A lysine on one of the target's helices gave this site much of its character. It sat beside two aspartates and a leucine, so that positive, negative and oily surfaces all met within a short stretch. The target was a pyridoxamine 5'-phosphate oxidase N-terminal domain-containing protein from Frankia, and the binder was a nanobody of 117 residues. All the structures and binding outcomes here came from computation, and none was measured.

The target sequence was: MTLIPETHRDLAQNAEVAILTTLGPDGAPQTTAVGYLLDDGVFRISVSSDKQKLKNLQRTPQCSLFLLDITNVYRTVEVRGTAEVILDDDYTWAAKIAESRGRTADDIRKLTPPGEHRYSIAVTPTKVNTFG

The starting nanobody was: QLQLVESGGGLVQAGGSMRLSCAASGFTNIYAMGWHRQAPGKQRELVAKIEDTSTTYDDSVKGRFTISRDNTKNTVYLQMNSLKVEDTAVYYCAADIAGEDYLVMYWGQGTQVTVSS

Predicted complex (target, then binder):
């Protein structure tokens, strides 16, 4: 998948966080920062089960991701896409995402509240806009 | 205002000692703090990290460098003993910050450490 232009693949691959927008029950947007891995054209995000963004995507899979180059704020990637939500109780995706940033699955386990579960969100891009 | 302020760098002779300090202010959710270094022409590399109950060291500094933390002041220290010319680098304090469900790293401005033979 090559919807992301070559000029911006470094930003899409390497941003510290992405800004994820999901739609709530009344269509109102919720926007939050997320860690991610860009893997074979799919944006992979790990999320704990208590987060509203997970519930939003289970109801409405359409979402967007925004990536901004913090060293040049005019350089941006907007990704519009569709999310698939998958239980990740064995931390398979959580580990891959963490390791891509020099961290471990245990770092993600420490962020997960007691009694909650990990989910993997796979965002498949349907439209990409770039600036800068 | 979020800040990481390094102090303690400078010039030291090989075999000598130096202590770096890094004070974090304005952060509410520090997951880990540590030190990285970047020598001329090289990539930035982890030197030492302290989180909650554990420490991690690069193999090249084990036994010579000690990281410690003052829990009451959000301050981390790097005691560097038996310094070698190869330790010459800009040393950066880093704080790994826990957001809602992710980690992000913040960096200090860096302090030069120069080890002369």
């Amino acid at each position: 998948m090559t919807l992301i232009p070559e000029t911006h693949r470094d930003l899409a691959q390497n941003a510290e966080v992405a800004i994820l927008t999901t739609l709530g029950p009344d269509g109102a947007p919720q926007t939050t920062a997320v860690g991610y891995l860009l893997d074979d054209g799919v944006f992979r995000i790990s999320v704990s089960s208590d987060k509203q963004k997970l519930k939003n995507l289970q109801r409405t899979p359409q979402c967007s991701l925004f990536l901004l180059d913090i060293t040049n704020v005019y350089r941006t990637v907007e990704v519009r896409g569709t999310a698939e939500v998958i239980l990740d109780d064995d931390y398979t995706w959580a580990a891959k995402i963490a390791e891509s940033r020099g961290r471990t699955a245990d770092d993600i386990r420490k962020l997960t509240p007691p009694g909650e579960h990990r989910y993997s969100i796979a965002v498949t891009p349907t439209k990409v806009n770039t600036f800068g | 205002q979020l800040q990481l302020v390094e102090s303690g760098g400078g010039l030291v002779q090989a075999g000598g000692s130096m202590r770096l300090s890094c004070a974090a202010s304005g952060f509410t959710n520090i997951y880990a703090m540590g030190w990285h270094r970047q020598a001329p022409g090289k990539q930035r590399e982890l030197v030492a990290k302290i989180e909650d109950t554990s420490t991690t060291y690069d193999d090249s500094v084990k036994g010579r460098f000690t990281i410690s933390r003052d829990n009451t002041k959000n301050t981390v220290y790097l005691q560097m003993n038996s310094l070698k010319v190869e330790d010459t680098a800009v040393y950066y304090c880093a704080a790994d910050i826990a957001g809602e469900d992710y980690l992000v790293m913040y960096w200090g401005q860096g302090t030069q450490v120069t080890v002369s033979s």

Residues were numbered sequentially along each chain, without an antibody scheme. Each mutant was made from the best design so far, the template, and compared with it.

We began with three replacements in the binder: Ser54Asp, Glu100Lys and Tyr102Val. Ser54, in CDR2, had no steady partner. In CDR3, Glu100 lay against target Lys51 and formed a salt bridge with Lys53, while Tyr102 rested on target Val17, Ala33 and Val34. Once the binder took on these changes, its predicted engagement was impaired, and it could not be placed reliably. Either a lysine facing lysines or the loss of the ring might have been responsible.

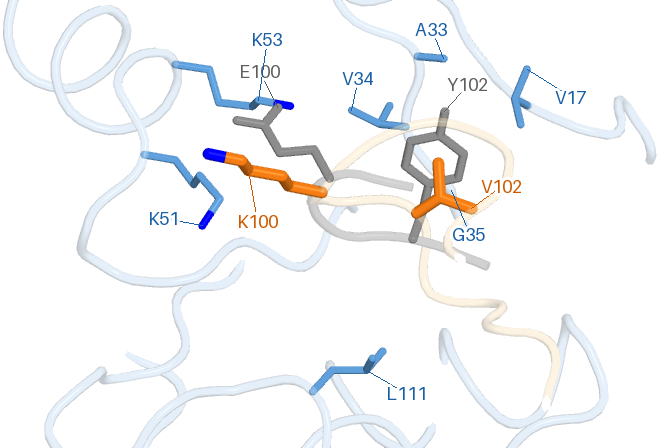
Tyr102Val and Glu100Lys, with old side chains in gray, new ones in orange, and target residues including Val17, Val34, Lys51 and Lys53 in blue. Here and below, any dashes link polar atoms that lie close in one sampled model; the description keeps to bonds found in a majority of the models.

Tyr102Arg changed only the residue over that nonpolar patch of valines and alanine. The binder bearing it was predicted to engage less tightly than the template. No dependable pose emerged, but a charged group probably made a poor cover for hydrocarbon.

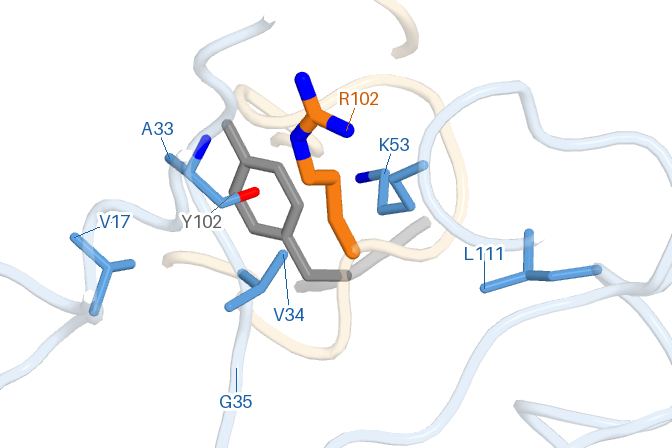
Tyr102Arg beside target Val17, Ala33 and Val34.

Next came Tyr31Glu, Tyr102His and Leu103Asp. Tyr31, in CDR1, hydrogen-bonded to target Asp107 and leaned on both it and Lys110. Tyr102 covered the nonpolar patch, and binder Leu103 nestled against target Arg103 and Leu111. The model reported greatly impaired binding, with no trustworthy placement. Making three packing residues smaller or more polar at once plausibly removed too much buried surface.

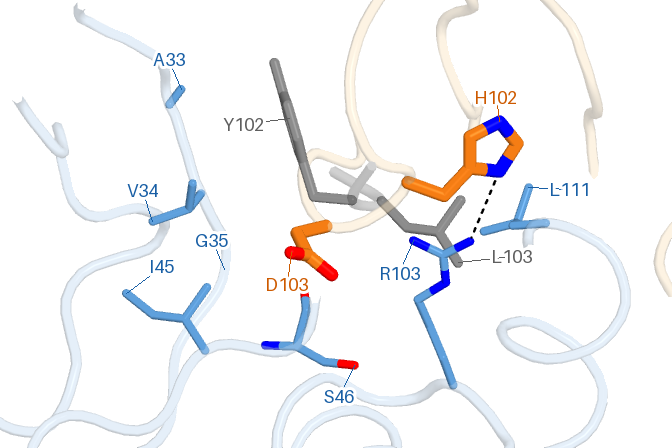
Leu103Asp and Tyr102His with target Ala33, Val34, Arg103 and Leu111.

What about Leu103His alone, at the contact with target Arg103 and Leu111? The predicted outcome was a less stable complex, of uncertain geometry. A polar ring may have been an awkward substitute where leucine had met another leucine and the long arm of an arginine.

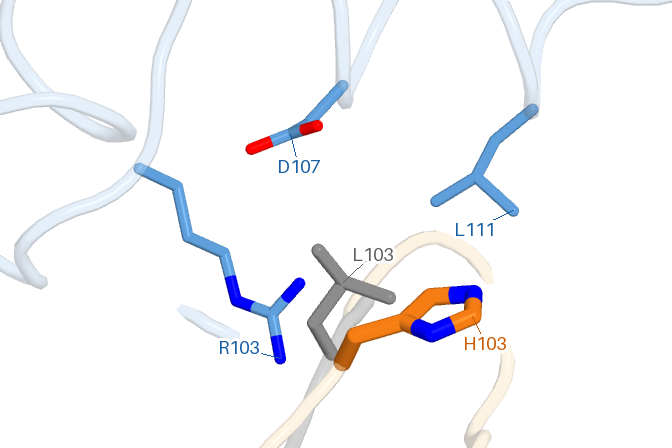
Leu103His near target Arg103, Asp107 and Leu111.

Leu103Phe put a nonpolar ring in place of the same leucine, against the same two target residues. With it, the binder was expected to bind less tightly, and again its position was unresolved. Hydrophobicity was apparently not enough, and size or shape seemed to matter too.

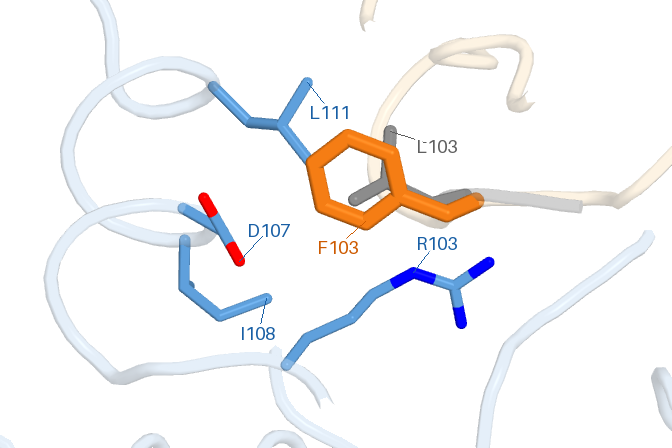
Leu103Phe near target Arg103, Ile108 and Leu111.

Tyr102Leu exchanged the ring on target Val17, Ala33 and Val34 for a branched aliphatic chain. When the binder took this on, its modelled engagement was impaired. There were no reliable contacts to inspect, although leucine may have lacked the reach or shape to cover the patch.

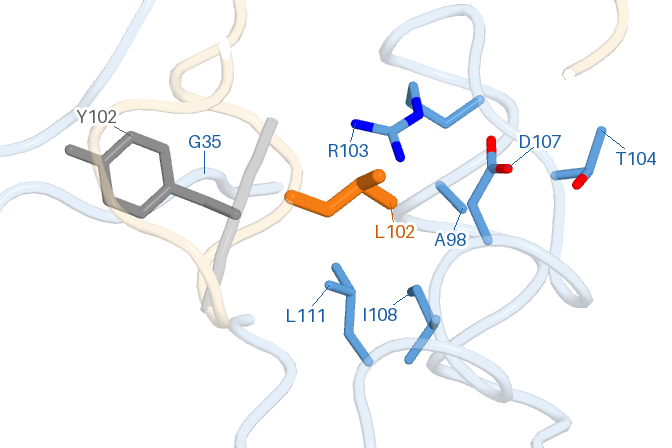
Tyr102Leu with target Gly35, Arg103, Asp107 and Leu111.

Tyr31Phe removed the hydroxyl from the CDR1 residue that hydrogen-bonded to target Asp107 and lay against Asp107 and Lys110. This mutant was predicted to engage more tightly than the template. The hydrogen bond was gone, but the ring kept both neighbours and also reached target Leu111, suggesting that nonpolar packing was worth more here. It became the new template.

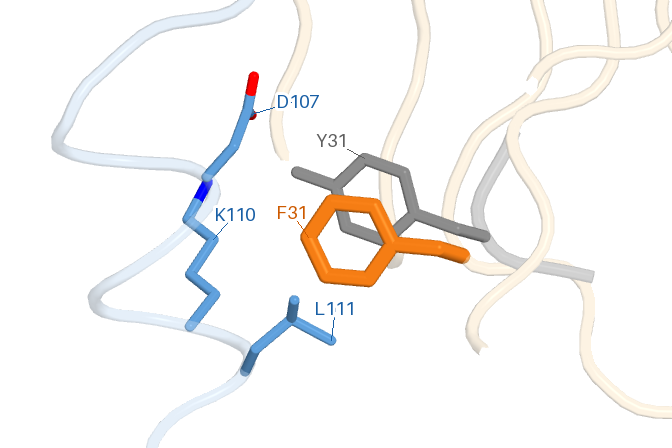
Tyr31Phe against target Asp107, Lys110 and Leu111.

Thr28Asn and Ser54Asp were then added together. Thr28, in CDR1, had no lasting contact, and Ser54 only grazed target Lys110. The model returned essentially unaltered binding, so the template stayed. Asn28 found no partner, while Asp54 formed a salt bridge with Lys110 but also sat near target Asp106. Attraction and repulsion may have roughly cancelled.

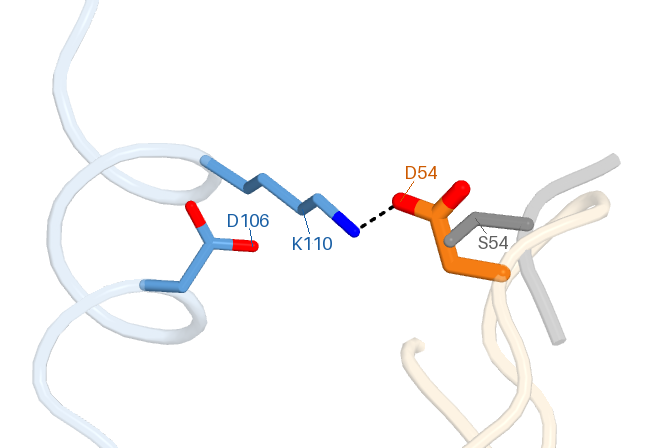
Ser54Asp with target Asp106 and Lys110.

Another pair was Glu51Gln and Tyr102Met. Glu51, in CDR2, was salt-bridged to target Lys110, close to the like charges of Asp106 and Asp107, and Tyr102 lay on its usual patch. The computed stability of the complex was about unchanged, and neither replacement was kept. Gln51 hydrogen-bonded to Lys110 and Met102 touched Val17, Ala33 and Val34, though binder Phe31 and Val104 lost their packing against target Leu111 and Glu16, respectively. Flexible, unbranched methionine perhaps fitted where leucine had not, but the glutamine could have masked a cost.

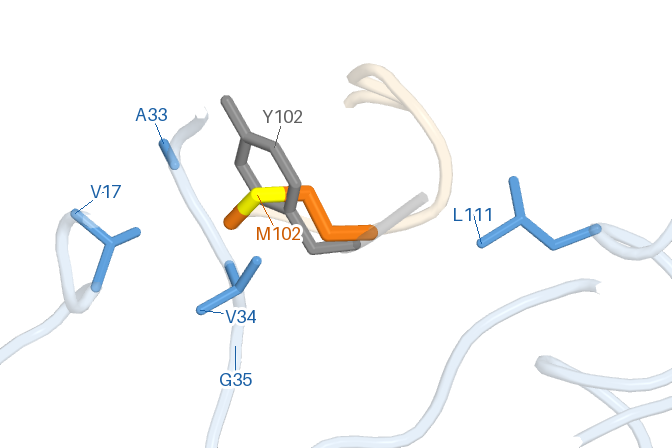
Tyr102Met over target Val17, Ala33 and Val34.

Leu103Phe, Val104Pro and Met105Glu altered three consecutive CDR3 residues. Leu103 touched target Arg103 and Leu111, with a backbone hydrogen bond to the arginine. Val104 rested on target Glu16, and Met105 brushed Glu16 and Arg103. With these replacements, the binder was expected to bind far less tightly, and it had no credible pose. The phenylalanine had already been unfavorable alone, and proline's backbone constraint or a new acid near Glu16 may have added to the damage.

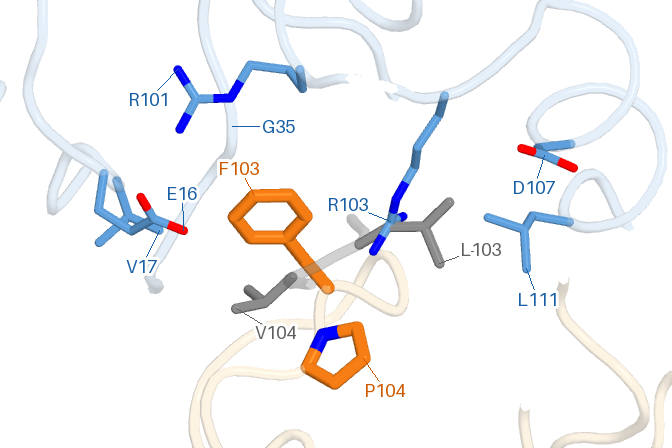
Leu103Phe and Val104Pro with target Glu16, Val17, Arg103 and Leu111.

Val104Ile added a single carbon to the side chain on target Glu16. When the binder took it on, its predicted engagement was impaired. Isoleucine still lay against Glu16, so the contacts did not explain the loss.

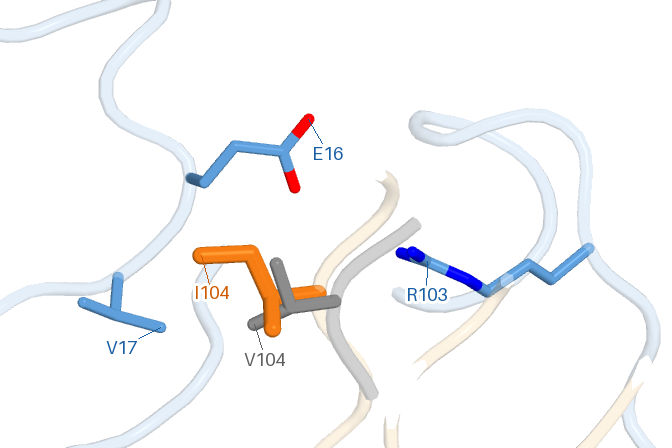
Val104Ile beside target Glu16, Val17 and Arg103.

The next mutant combined Lys49Tyr, Asp96Lys and Tyr102Ile. Binder Lys49, in CDR2, formed a salt bridge with target Asp107, and Asp96, in CDR3, formed another with target Arg103. Tyr102 still covered the nonpolar patch. The binder bearing all three was predicted to engage far less tightly than the template, and its placement was uncertain. Removing two ion pairs and turning a positive charge toward an arginine was probably costly, although the lost ring could have contributed too.

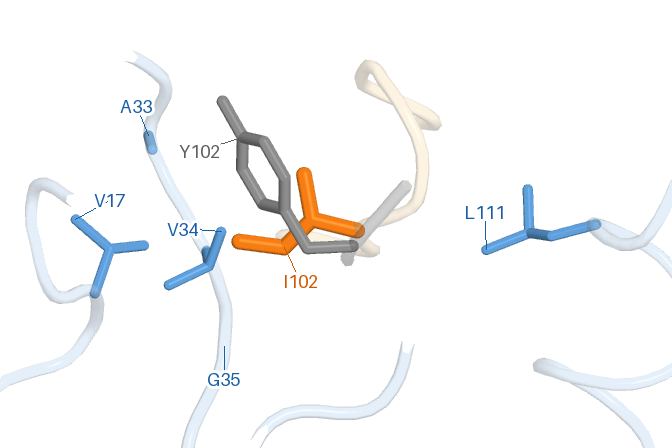
Tyr102Ile with target Val17, Ala33 and Val34.

Val104Ile then appeared alongside Glu51Val and Met105Arg. In the template, Glu51 paired with target Lys110 near the two aspartates, Val104 touched Glu16, and Met105 skimmed Glu16 and Arg103. The model reported improved binding, and all three were carried into a new template.

Val51 lay against Lys110 and made a backbone hydrogen bond with it, and binder Ser54 gained a hydrogen bond to the same lysine. Ile104 touched target Glu16 and Val17, while Arg105 made a backbone hydrogen bond to Glu16 despite the nearby charge of target Arg103. Relief of the acidic crowding around position 51 was one plausible reason, but no single replacement could take the credit.

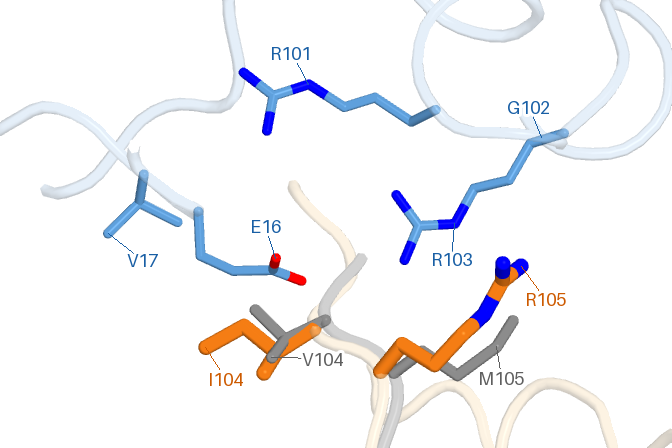
Val104Ile and Met105Arg with target Glu16, Val17 and Arg103.

On this template came Ser54Asp and Glu100Lys. Ser54 now hydrogen-bonded to target Lys110, and Glu100 leaned on target Lys51 while pairing with Lys53. The predicted stability of the complex was about unchanged, and the template stayed. Asp54 made a salt bridge with Lys110, whereas Lys100 had no lasting partner. A gain at one position may have offset a loss at the other, or both may have mattered little.

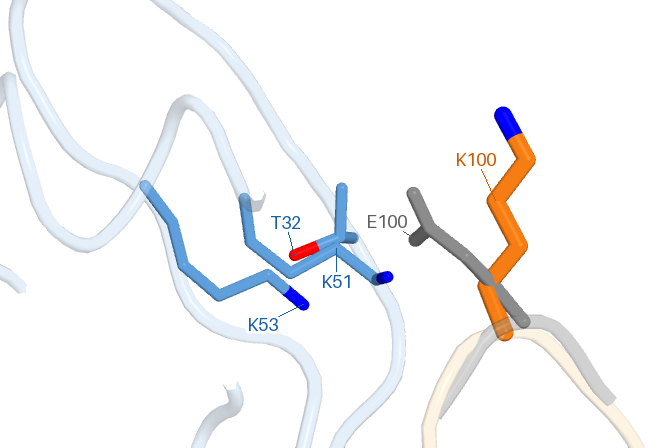
Glu100Lys near target Thr32, Lys51 and Lys53.

Asp101Thr and Arg105Lys both fell in CDR3. Asp101 hydrogen-bonded to the backbone of target Ser48, touched Lys51 and formed a salt bridge with Arg118, while Arg105 had its backbone hydrogen bond to target Glu16. With this pair, the binder was expected to bind far less tightly, and no convincing pose was found. Since lysine preserved the charge at position 105, suspicion fell mainly on the missing carboxylate, though the two were not tested apart.

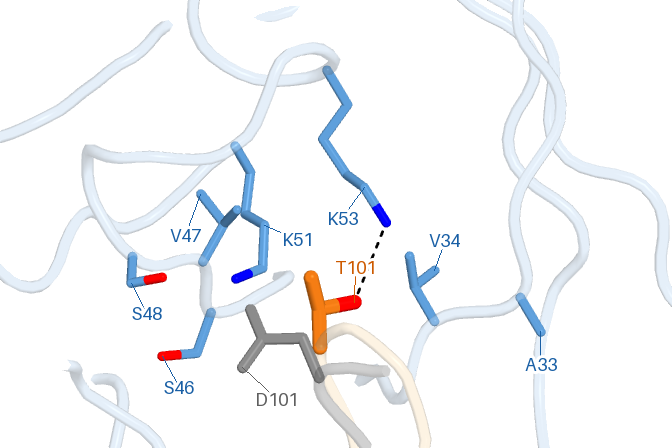
Asp101Thr with target Ser46, Val47, Ser48 and Lys51.

Ser54Asp was next paired with Ile104Val. The serine had been hydrogen-bonded to target Lys110, and the isoleucine had rested on target Glu16 and Val17. Once the binder took on both, its predicted engagement was enhanced, and this mutant became the template. Asp54 lay against Lys110 and formed a salt bridge with it, though still near Asp106, and Val104 touched only Glu16. Valine had already outranked isoleucine, and the aspartate may have been more useful with Glu51 gone, so either could have contributed.

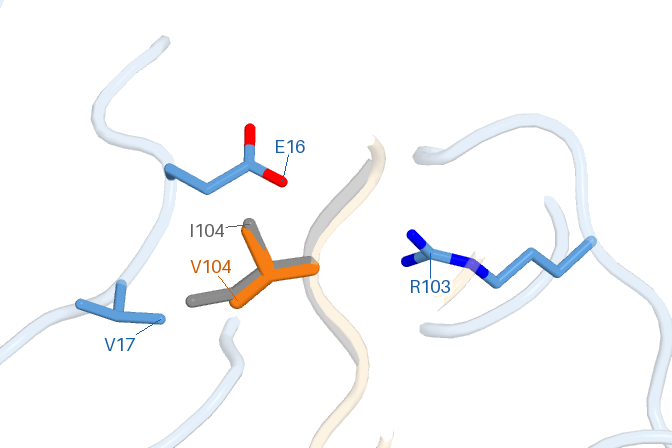
Ile104Val beside target Glu16, Val17 and Arg103.

Phe31Tyr and Asp101Val followed. Phe31 sat against target Asp107, Lys110 and Leu111, and Asp101 held its contacts with target Ser48, Lys51 and Arg118. The binder bearing them was predicted to engage far less tightly than the template, and could not be positioned with confidence. Tyrosine had been the weaker choice before, but it had still allowed a pose. That pointed again toward position 101, where a valine side chain could offer neither a hydrogen bond nor a charge.

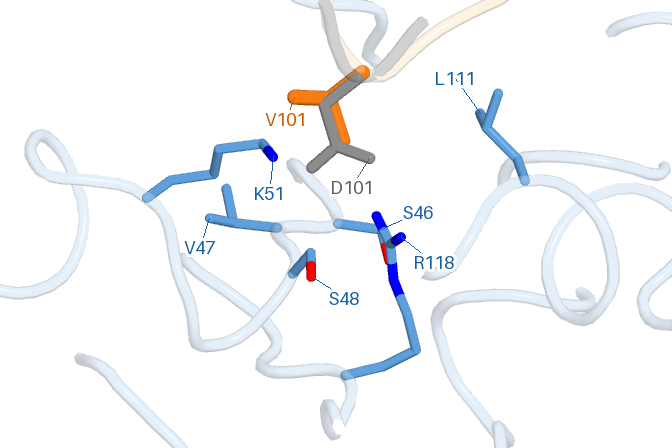
Asp101Val, with the mutant laid onto the earlier design's pose, near target Ser48, Lys51 and Arg118.

Asp54Thr and Leu103Met changed one residue in CDR2 and one in CDR3. Asp54 had been paired with target Lys110 near Asp106, and Leu103 had been tucked against target Arg103 and Leu111. The model reported impaired binding. Thr54 made only a hydrogen bond to Lys110, while Met103 kept both neighbours. Binder Asp101 also changed partners, losing target Ser48 and Arg118 but gaining a backbone hydrogen bond with Gly35, contact with Val47 and a salt bridge with Lys51. Either that rearrangement or the lost charge at position 54 might have explained the decline.

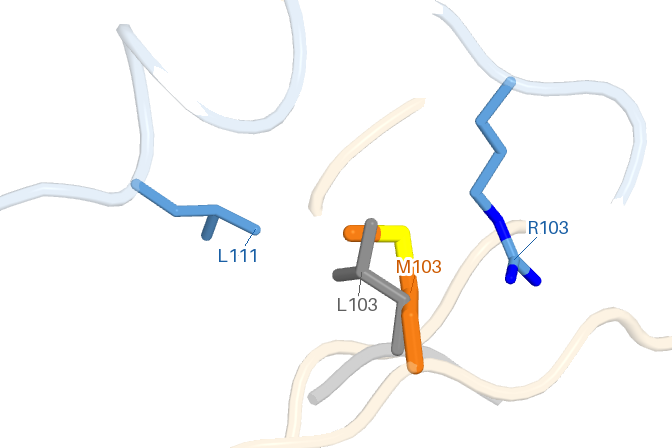
Leu103Met against target Arg103 and Leu111.

The best design overall therefore carried Tyr31Phe, Glu51Val, Ser54Asp and Met105Arg. Its predicted binding ranked far above that of the starting nanobody, with moderate confidence in the modelled interface.

Its sequence was: QLQLVESGGGLVQAGGSMRLSCAASGFTNIFAMGWHRQAPGKQRELVAKIVDTDTTYDDSVKGRFTISRDNTKNTVYLQMNSLKVEDTAVYYCAADIAGEDYLVRYWGQGTQVTVSS

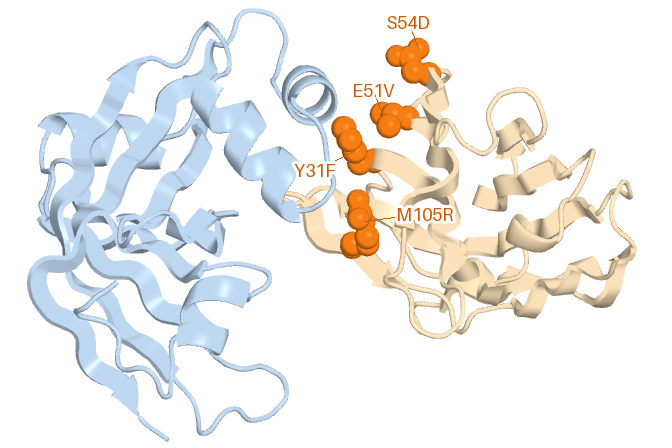
The whole final complex, with the target in pale blue, the binder in pale orange, and side chains that differ from the start as orange spheres.

So what did this target want from a binder? In CDR3, the predictions favored an aspartate at 101 facing target Ser48 and Arg118, a tyrosine at 102 over the patch around Val17 and Ala33, and a leucine at 103 against Arg103 and Leu111. Methionine seemed tolerable at 102, in one paired test. Valine suited 104, beside target Glu16, and arginine was accommodated at 105. Binder Lys49, Asp96 and Glu100 supplied further salt bridges, of which the last appeared negotiable.

Around target Lys110, the predictions favored phenylalanine at binder position 31, a neutral valine at 51 and an aspartate at 54, although only the phenylalanine was tested alone. They argued against arginine or branched aliphatic chains at 102, against rings at 103, and against every combination that put an acid at 103 or took away the aspartate at 96 or 101.